# A nanobody against a Rho termination factor N-terminal domain-containing protein

The surface covered by this nanobody had three main parts: a loop with exposed backbone, an aspartate-rich stretch, and a helical face mixing nonpolar and polar side chains. They belonged to a Rho termination factor N-terminal domain-containing protein from Hyphomicrobiales.

Target sequence: MRAKVIQAFPGAPDGAIHPRQIEVGEVIEGDLARVAVDQKWAEETDEEVSDDSVDFAEMTVDQLRAYAVDHDIDLGTATKKAAIISAIKKAAE

Starting nanobody: QLQLVESGGGLVQAGGSMRLSCAASRNIINYDIGWHRQAPGKQRELVAKIFYRLTTYADSVKGRFTISRDNTKNTVYLQMNSLKVEDTAVYYCAAERPGYYETYWGQGTQVTVSS

Backbone model:
Amino acid sequence: MRAKVIQAFPGAPDGAIHPRQIEVGEVIEGDLARVAVDQKWAEETDEEVSDDSVDFAEMTVDQLRAYAVDHDIDLGTATKKAAIISAIKKAAE
Amino acid sequence: QLQLVESGGGLVQAGGSMRLSCAASRNIINYDIGWHRQAPGKQRELVAKIFYRLTTYADSVKGRFTISRDNTKNTVYLQMNSLKVEDTAVYYCAAERPGYYETYWGQGTQVTVSS
């Protein structure tokens, strides 16, 4: 079962090490999708699971920098992980 | 879930070249994809891995092997140049997503380098 998120909620996708914020518009699957539909945080869909959904907190600094370069994101003076994540998220606004 | 299928292996003379392919059953853009190899009687070892433009290589293959990806085909490649007899192994494709326990493995493809 796949579902499209209509209300942001904290949750852990199947197999995830840690929970994260699941954002509106994500397409999720498995037990997380079933729970989200039951709670009315998501609606069942035939759309593909979001492959653009990433958990930046679980990436290394090197992985975050590679992500930013591939997306033409200017990290400015950010050098620490939290600052890099903040710059990436701000660019998506 | 995610399925991986390796291809391109075979027999090659030392000094030769070979390209391996790893075809994924769905989009792998947010996966860290790696090639591993296992020679007879040895433990499986990482050969190369790729995440977006970030690449990492084992010291034994640096300068000879190149990992690359084509996200429009959900495929990762391993270009192997200047092959040596010690490169003989079963090569496996593996995929894992940052923050997840599960690692997905292919069935492997045999590479045999003859002198």

Every structure and binding outcome here came from computation, not experiment. Each variant was made from and compared with the current lead, initially the starting nanobody. Numbering is sequential along each chain, and residues are the binder's unless marked as the target's.

## CDR3 and CDR1 against the target loops

Arg97 to Gln with Gly99 to Val greatly reduced predicted binding. Gly99 had made a backbone-to-backbone hydrogen bond with target Ile17, while Arg97 only grazed target Ser50 and Ser53. The variant could not be placed reliably. A branched valine may have obstructed the close approach of the backbones, though its effect was not isolated.

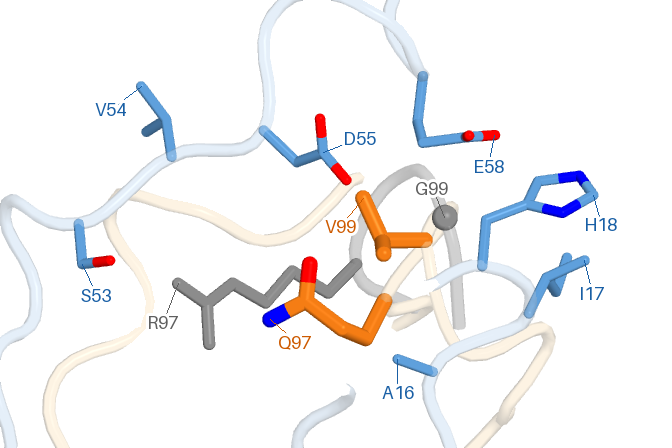
Gly99 to Val and Arg97 to Gln, overlaid on the earlier pose near target Ile17 and Ser53, with old side chains gray, new ones orange and target residues blue. In every panel, a dashed line is a polar contact in that particular model; the text goes by what most predictions agree on, which may be fewer bonds.

Ile29 to Gln with Tyr100 to Asn weakened predicted binding. Ile29 had merely brushed target Asp51, but Tyr100 had rested against target Pro13, Gly15 and Ala16. No dependable pose emerged, perhaps because a small amide could not replace the ring's broad surface.

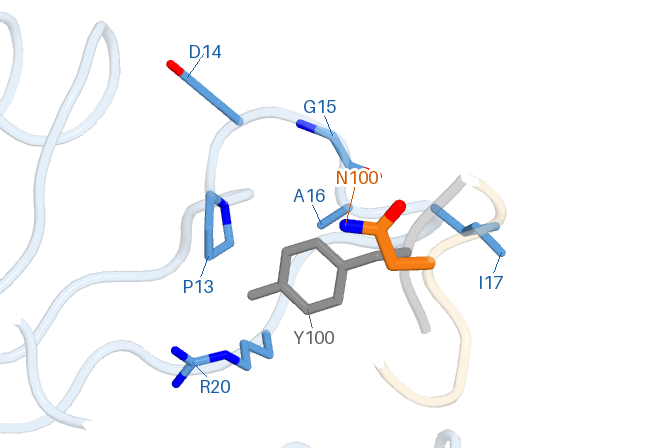
Tyr100 to Asn, overlaid near target Pro13, Gly15 and Ala16.

Ile29 to Arg with Thr55 to Leu left predicted binding essentially unchanged. Arg29 gained a hydrogen bond to target His71, while Asn27 lost its packing against target Asp51, possibly an even trade. Position 55 made no lasting contact either way. Neither mutation was kept.

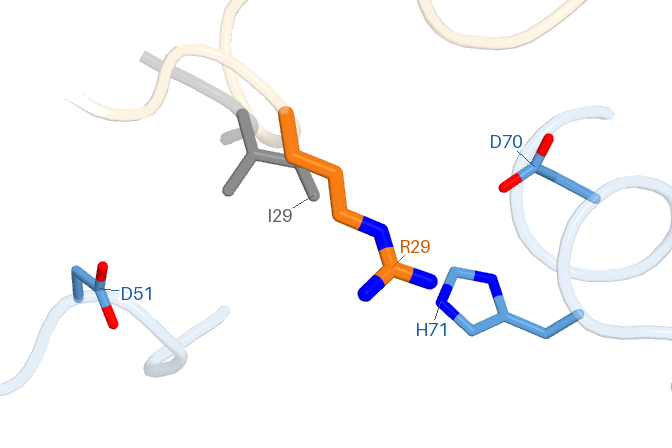
Ile29 to Arg beside target Asp51, Asp70 and His71.

## From the target helix to the loops

Asp32 to His with Tyr100 to Met made predicted binding much weaker. The pair replaced both a hydrogen-bond partner of target Gln63 and the ring lying on the target loop. With no reliable pose, the two costs could not be separated.

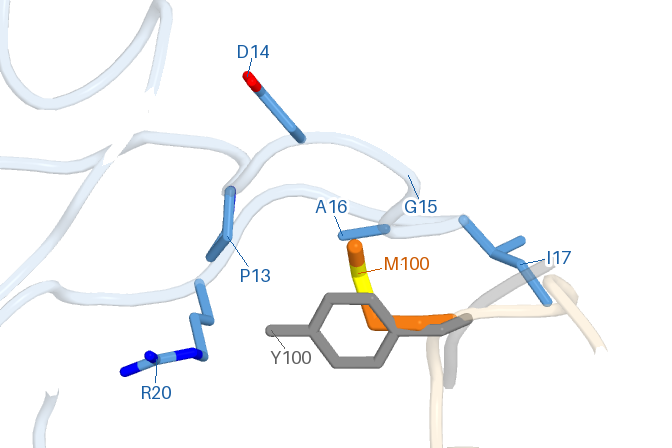
Tyr100 to Met, overlaid near target Pro13 and Ala16.

With Asn30 to Asp, Tyr52 to Arg and Tyr101 to Met, predicted binding fell sharply. Asn30 had hydrogen-bonded to the backbone of target Asp51, Tyr52 had covered target Ala66, Tyr67, Asp70 and His71, and Tyr101 had lain along target Ala16 and Ile17. The new pose was uncertain, but charge repulsion at the acidic stretch and lost aromatic packing were plausible causes.

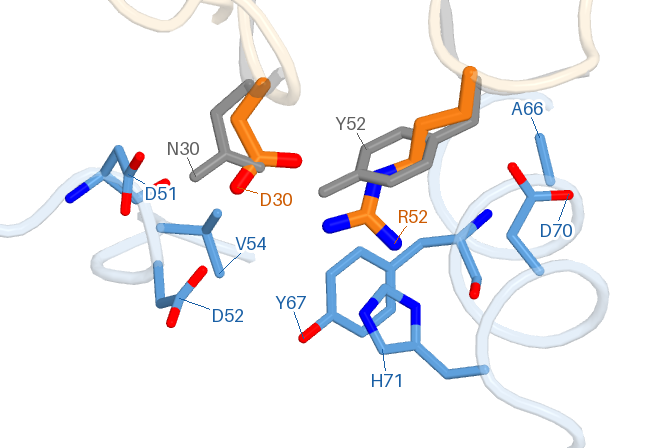
Tyr52 to Arg and Asn30 to Asp, overlaid near target Asp51, Tyr67 and Asp70.

Asp32 to Thr with Arg97 to Leu strongly reduced predicted binding. No convincing complex was found. Threonine may have been too short to reach target Gln63, and leucine removed a positive charge near the acidic stretch.

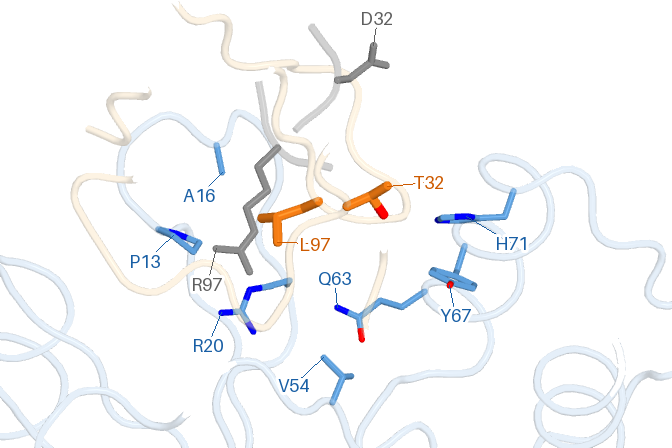
Arg97 to Leu and Asp32 to Thr, with target Val54, Gln63 and Tyr67.

After Asp32 to Glu and Tyr101 to Ser, predicted binding was about the same. Glu32 preserved the hydrogen bond to target Gln63. Ser101 lost the packing against target Ala16 and Ile17 but kept the backbone bond to target Gly15, suggesting that the main chain mattered more here than the ring. The current lead stayed.

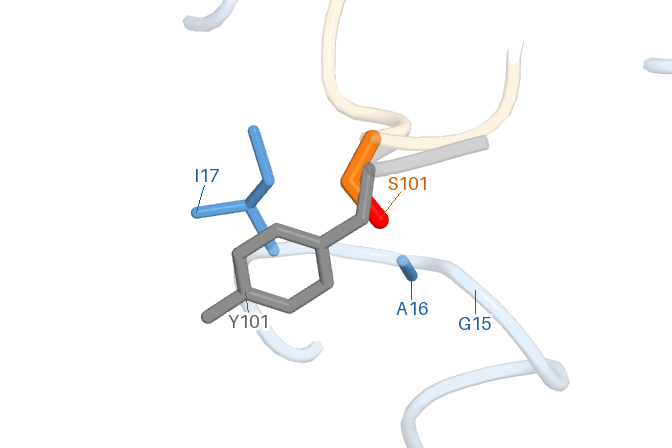
Tyr101 to Ser beside target Gly15, Ala16 and Ile17.

## CDR1 and CDR2 along the helix and acidic stretch

Ile29 to Arg with Leu54 to Ile greatly improved predicted binding, and this variant became the current lead. Arg29 formed salt bridges with target Asp51 and Asp70, bonded to the latter's backbone and lay against target His71. Ile54 added target Ala66 to leucine's contacts with target Asp62 and Gln63. Arg26 and Tyr31 engaged target Asp52, while Asn27 lost its packing and Asp32 its hydrogen bond.

A cation suited this acidic neighborhood, yet Arg29 had brought no gain alongside Leu55. The benefit therefore probably depended on Ile54 or on the combination.

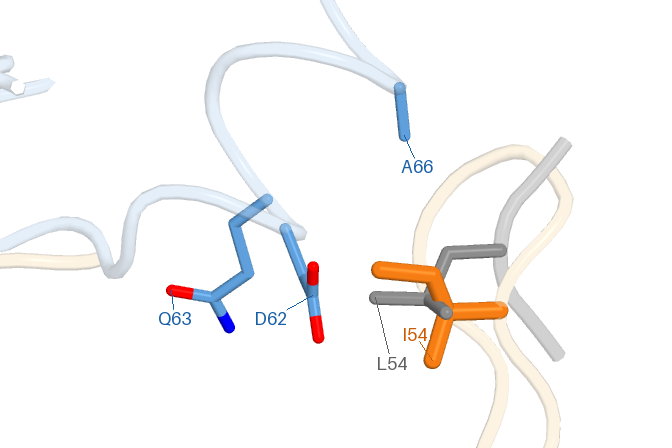
Leu54 to Ile beside target Asp62, Gln63 and Ala66.

Arg29 to Tyr, Asn30 to Asp and Tyr101 to Ile gave much weaker predicted binding. Tyr29 hydrogen-bonded to target Asp70 but could form no salt bridges. Position 30, Arg26 and Tyr31 all lost bonds to target Asp52, whereas Ile101 kept the backbone bond to target Gly15. A more negative CDR1 seemed a poor match, despite new helix contacts elsewhere.

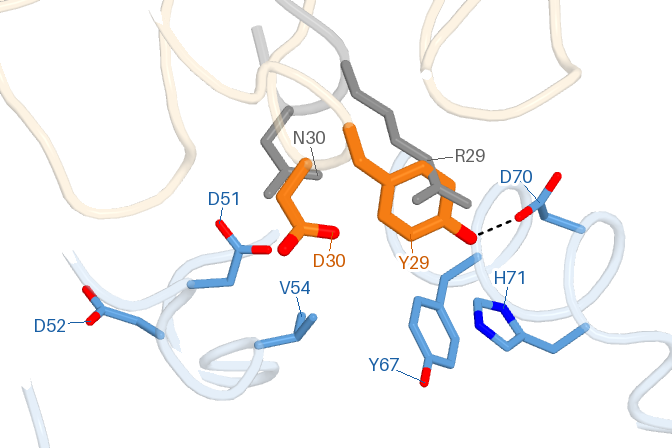
Arg29 to Tyr and Asn30 to Asp near target Asp51, Asp52 and Asp70.

Asp32 to Glu, Ile33 to Val and Arg53 to Glu improved predicted binding, and all were carried forward. Position 32 only skimmed target Gln63 before and after, and position 33 had no stable contact. Glu53 touched target Ala66 more lightly than arginine had, and Ile54 lost contact with target Asp62. These contacts did not explain the gain.

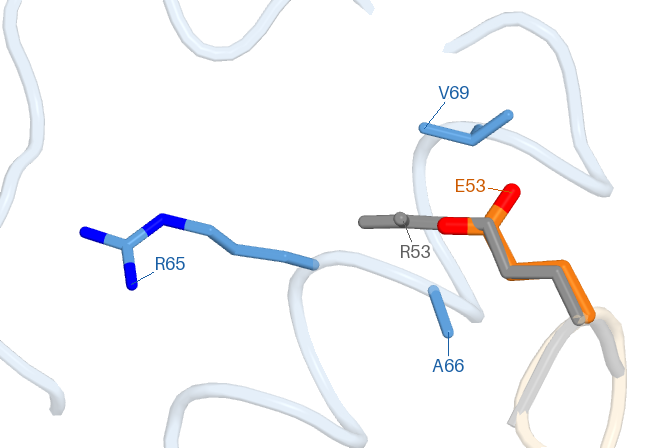
Arg53 to Glu near target Arg65, Ala66 and Val69.

## The margins of CDR2 and CDR3

Thr55 to Pro with Glu102 to Gly strengthened predicted binding, and both entered the current lead. Neither position held a steady contact before or after. Elsewhere, Arg97 gained a salt bridge to target Asp51, Glu32 bonded to target Gln63, and Ile54 reached target Val69, while Arg26 and Asn27 lost bonds to the acidic stretch. The effect was presumably indirect, through loop shape or the removal of negative charge.

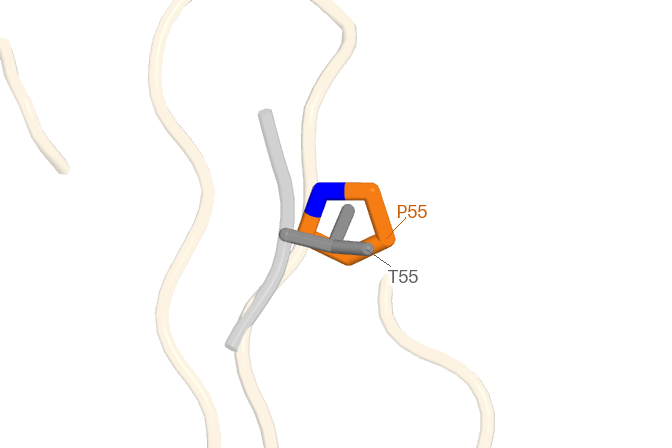
Thr55 to Pro, with the old binder laid onto the new pose.

## CDR3 and the exposed target backbone

Glu32 to His with Tyr101 to Arg sharply reduced predicted binding. Glu32 had bonded to target Gln63, and Tyr101 had met target Gly15 and Ile17. As with the earlier His32 variant, no reliable pose remained, although histidine was never tested alone.

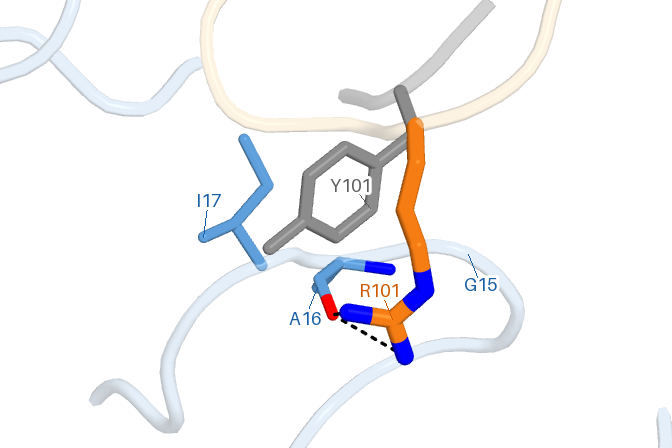
Tyr101 to Arg near target Gly15 and Ile17.

With Arg97 to Thr and Gly99 to Asn, predicted binding was far weaker. Besides its salt bridge, Arg97 had bonded to the backbone of target Asp51 and Ser53. The new pose was unresolved, but threonine lacked that reach and charge, and asparagine may have crowded target Ile17.

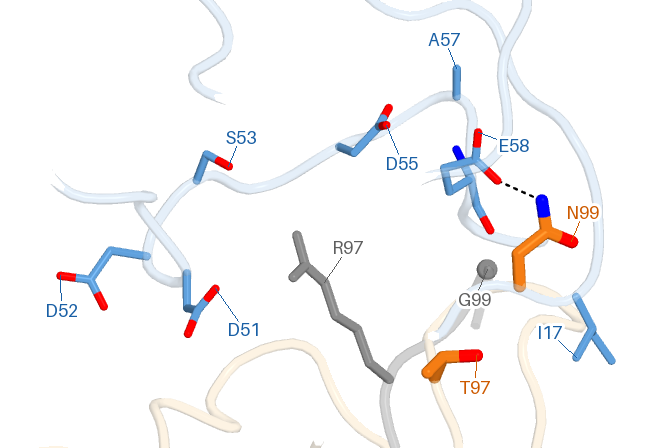
Gly99 to Asn and Arg97 to Thr near target Ile17, Asp51 and Ser53.

Ile54 to Leu with Tyr101 to Pro caused a large drop in predicted binding. Ile54 had fitted against target Ala66 and Val69, and the variant's placement was uncertain. Unlike serine or isoleucine, proline has no backbone NH, so it probably could not sustain the bond to target Gly15.

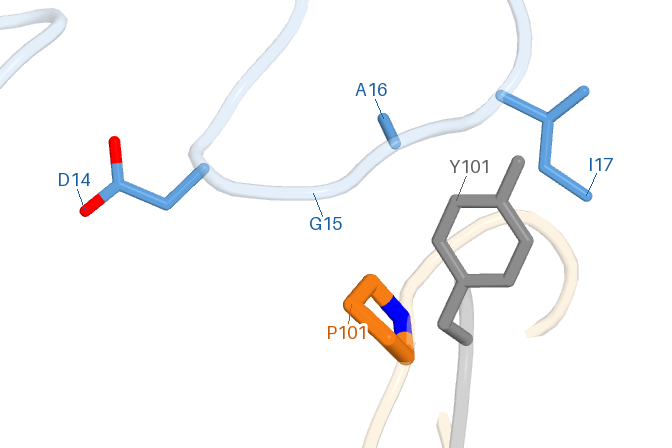
Tyr101 to Pro near target Gly15 and Ala16.

## The helical face and the span of CDR3

Arg26 to Lys with Tyr52 to Leu greatly weakened predicted binding. Lys26 lost the salt bridge that arginine had by then formed with target Glu29. Leu52 still met target Tyr67 and Asp70 but no longer target His71. Asn30 and Tyr100 also lost hydrogen bonds to the acidic stretch. Conserving charge and hydrophobicity was apparently insufficient without the same shapes.

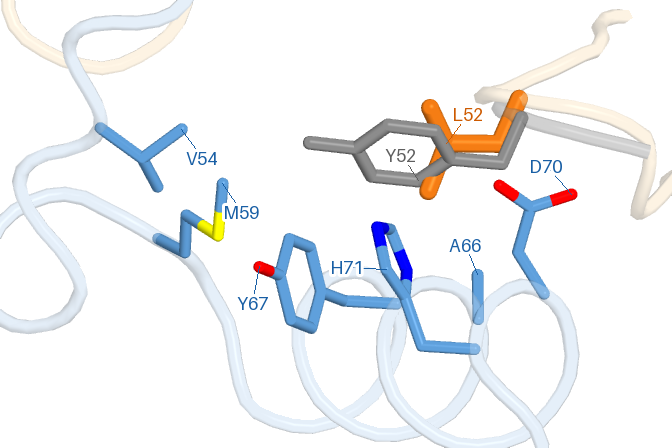
Tyr52 to Leu beside target Tyr67, Asp70 and His71.

Pro98 to His with Gly99 to Arg left predicted binding far weaker. Pro98 had rested on target Met59, next to glycine's backbone bond with target Ile17. No trustworthy pose was obtained, suggesting little room for bulk in this compact segment.

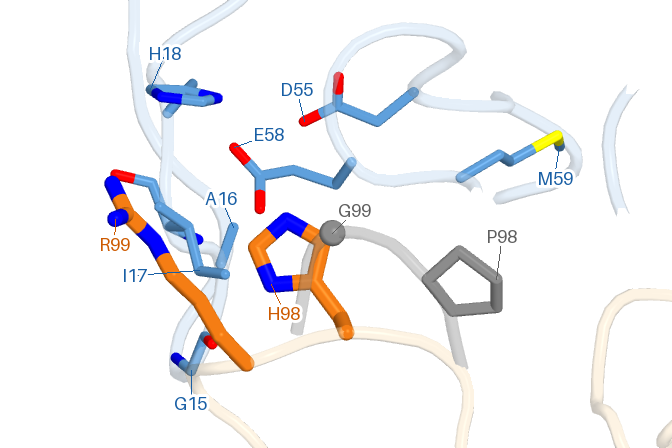
Pro98 to His and Gly99 to Arg, overlaid near target Ile17 and Met59.

After Arg97 to Leu and Gly99 to Arg, predicted binding dropped steeply. The complex was poorly defined even though net charge was conserved. Arginine probably had to sit where it could reach target Asp51, or glycine was needed beside target Ile17, or both.

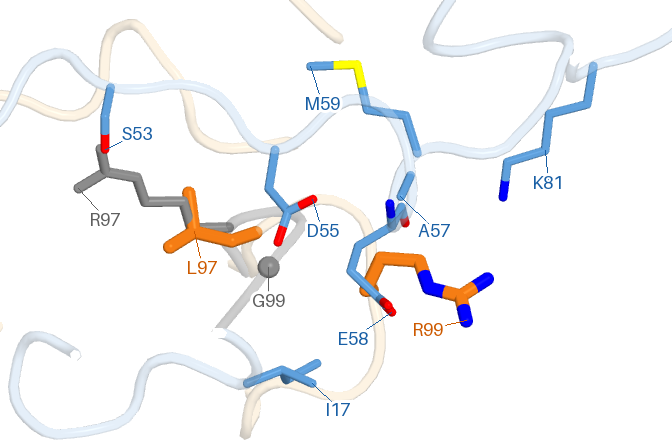
Gly99 to Arg and Arg97 to Leu, overlaid near target Ile17 and Ser53.

Arg26 to Glu, Arg97 to Lys and Tyr100 to Val severely reduced predicted binding. Arg26 had paired with target Glu29, and both Arg97 and Tyr100 had bonded to target Asp51. With no dependable pose, charge reversal, lost hydrogen bonds and lost ring packing all remained possible causes.

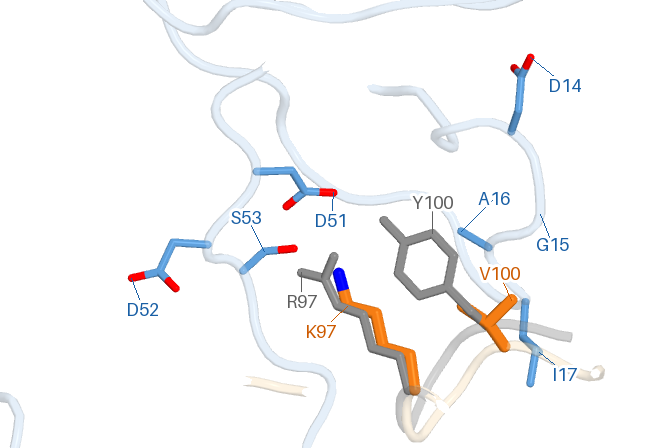
Tyr100 to Val and Arg97 to Lys, overlaid near target Gly15 and Asp51.

Tyr52 to Trp with Arg97 to Leu made predicted binding much weaker. The variant found no settled position. The larger ring may have fitted poorly against target Tyr67 and His71, but losing Arg97's bonds to the acidic stretch could have been enough.

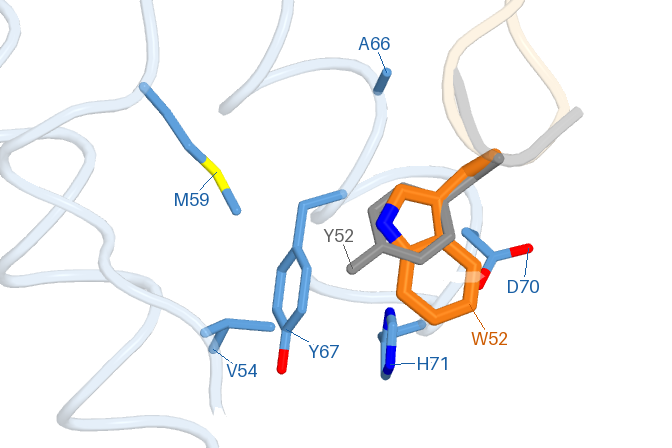
Tyr52 to Trp, overlaid near target Tyr67, Asp70 and His71.

## The interface as a whole

The best design carried Arg29, Glu32, Val33, Glu53, Ile54, Pro55 and Gly102. Its interface was modelled with confidence, and its predicted binding was far stronger than at the start.

Final sequence: QLQLVESGGGLVQAGGSMRLSCAASRNIRNYEVGWHRQAPGKQRELVAKIFYEIPTYADSVKGRFTISRDNTKNTVYLQMNSLKVEDTAVYYCAAERPGYYGTYWGQGTQVTVSS

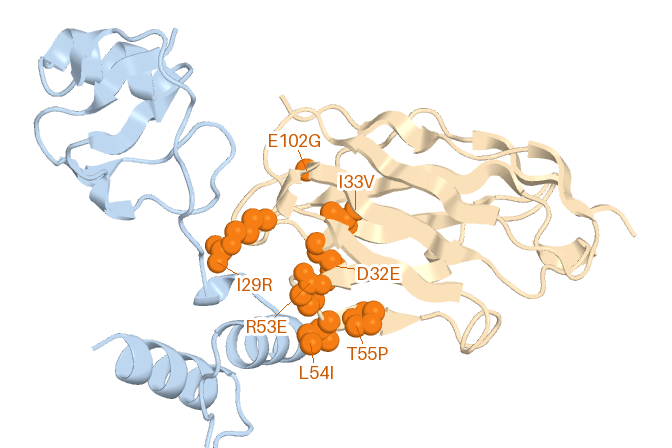
The final complex, with the target pale blue, the binder pale orange and side chains that differ from the start as orange spheres.

The predictions favored a CDR3 spanning both target loops: arginine at 97 for target Asp51, a compact Pro98 and Gly99, an aromatic ring at 100, and a backbone at 101 able to bond to target Gly15. On the helical side, they favored aromatic Phe51 and Tyr52, branched Ile54, and a carboxylate at 32 for target Gln63. In CDR1 they favored neutral Asn30 and arginines at 26 and 29, although Arg29 was not among the final model's steady contacts.

Because mutations always came in groups, these preferences remained inferences. The predictions argued against acidic residues at 26 or 30, histidine at 32, proline at 101, and replacing Tyr52, Arg97, Gly99 or Tyr100.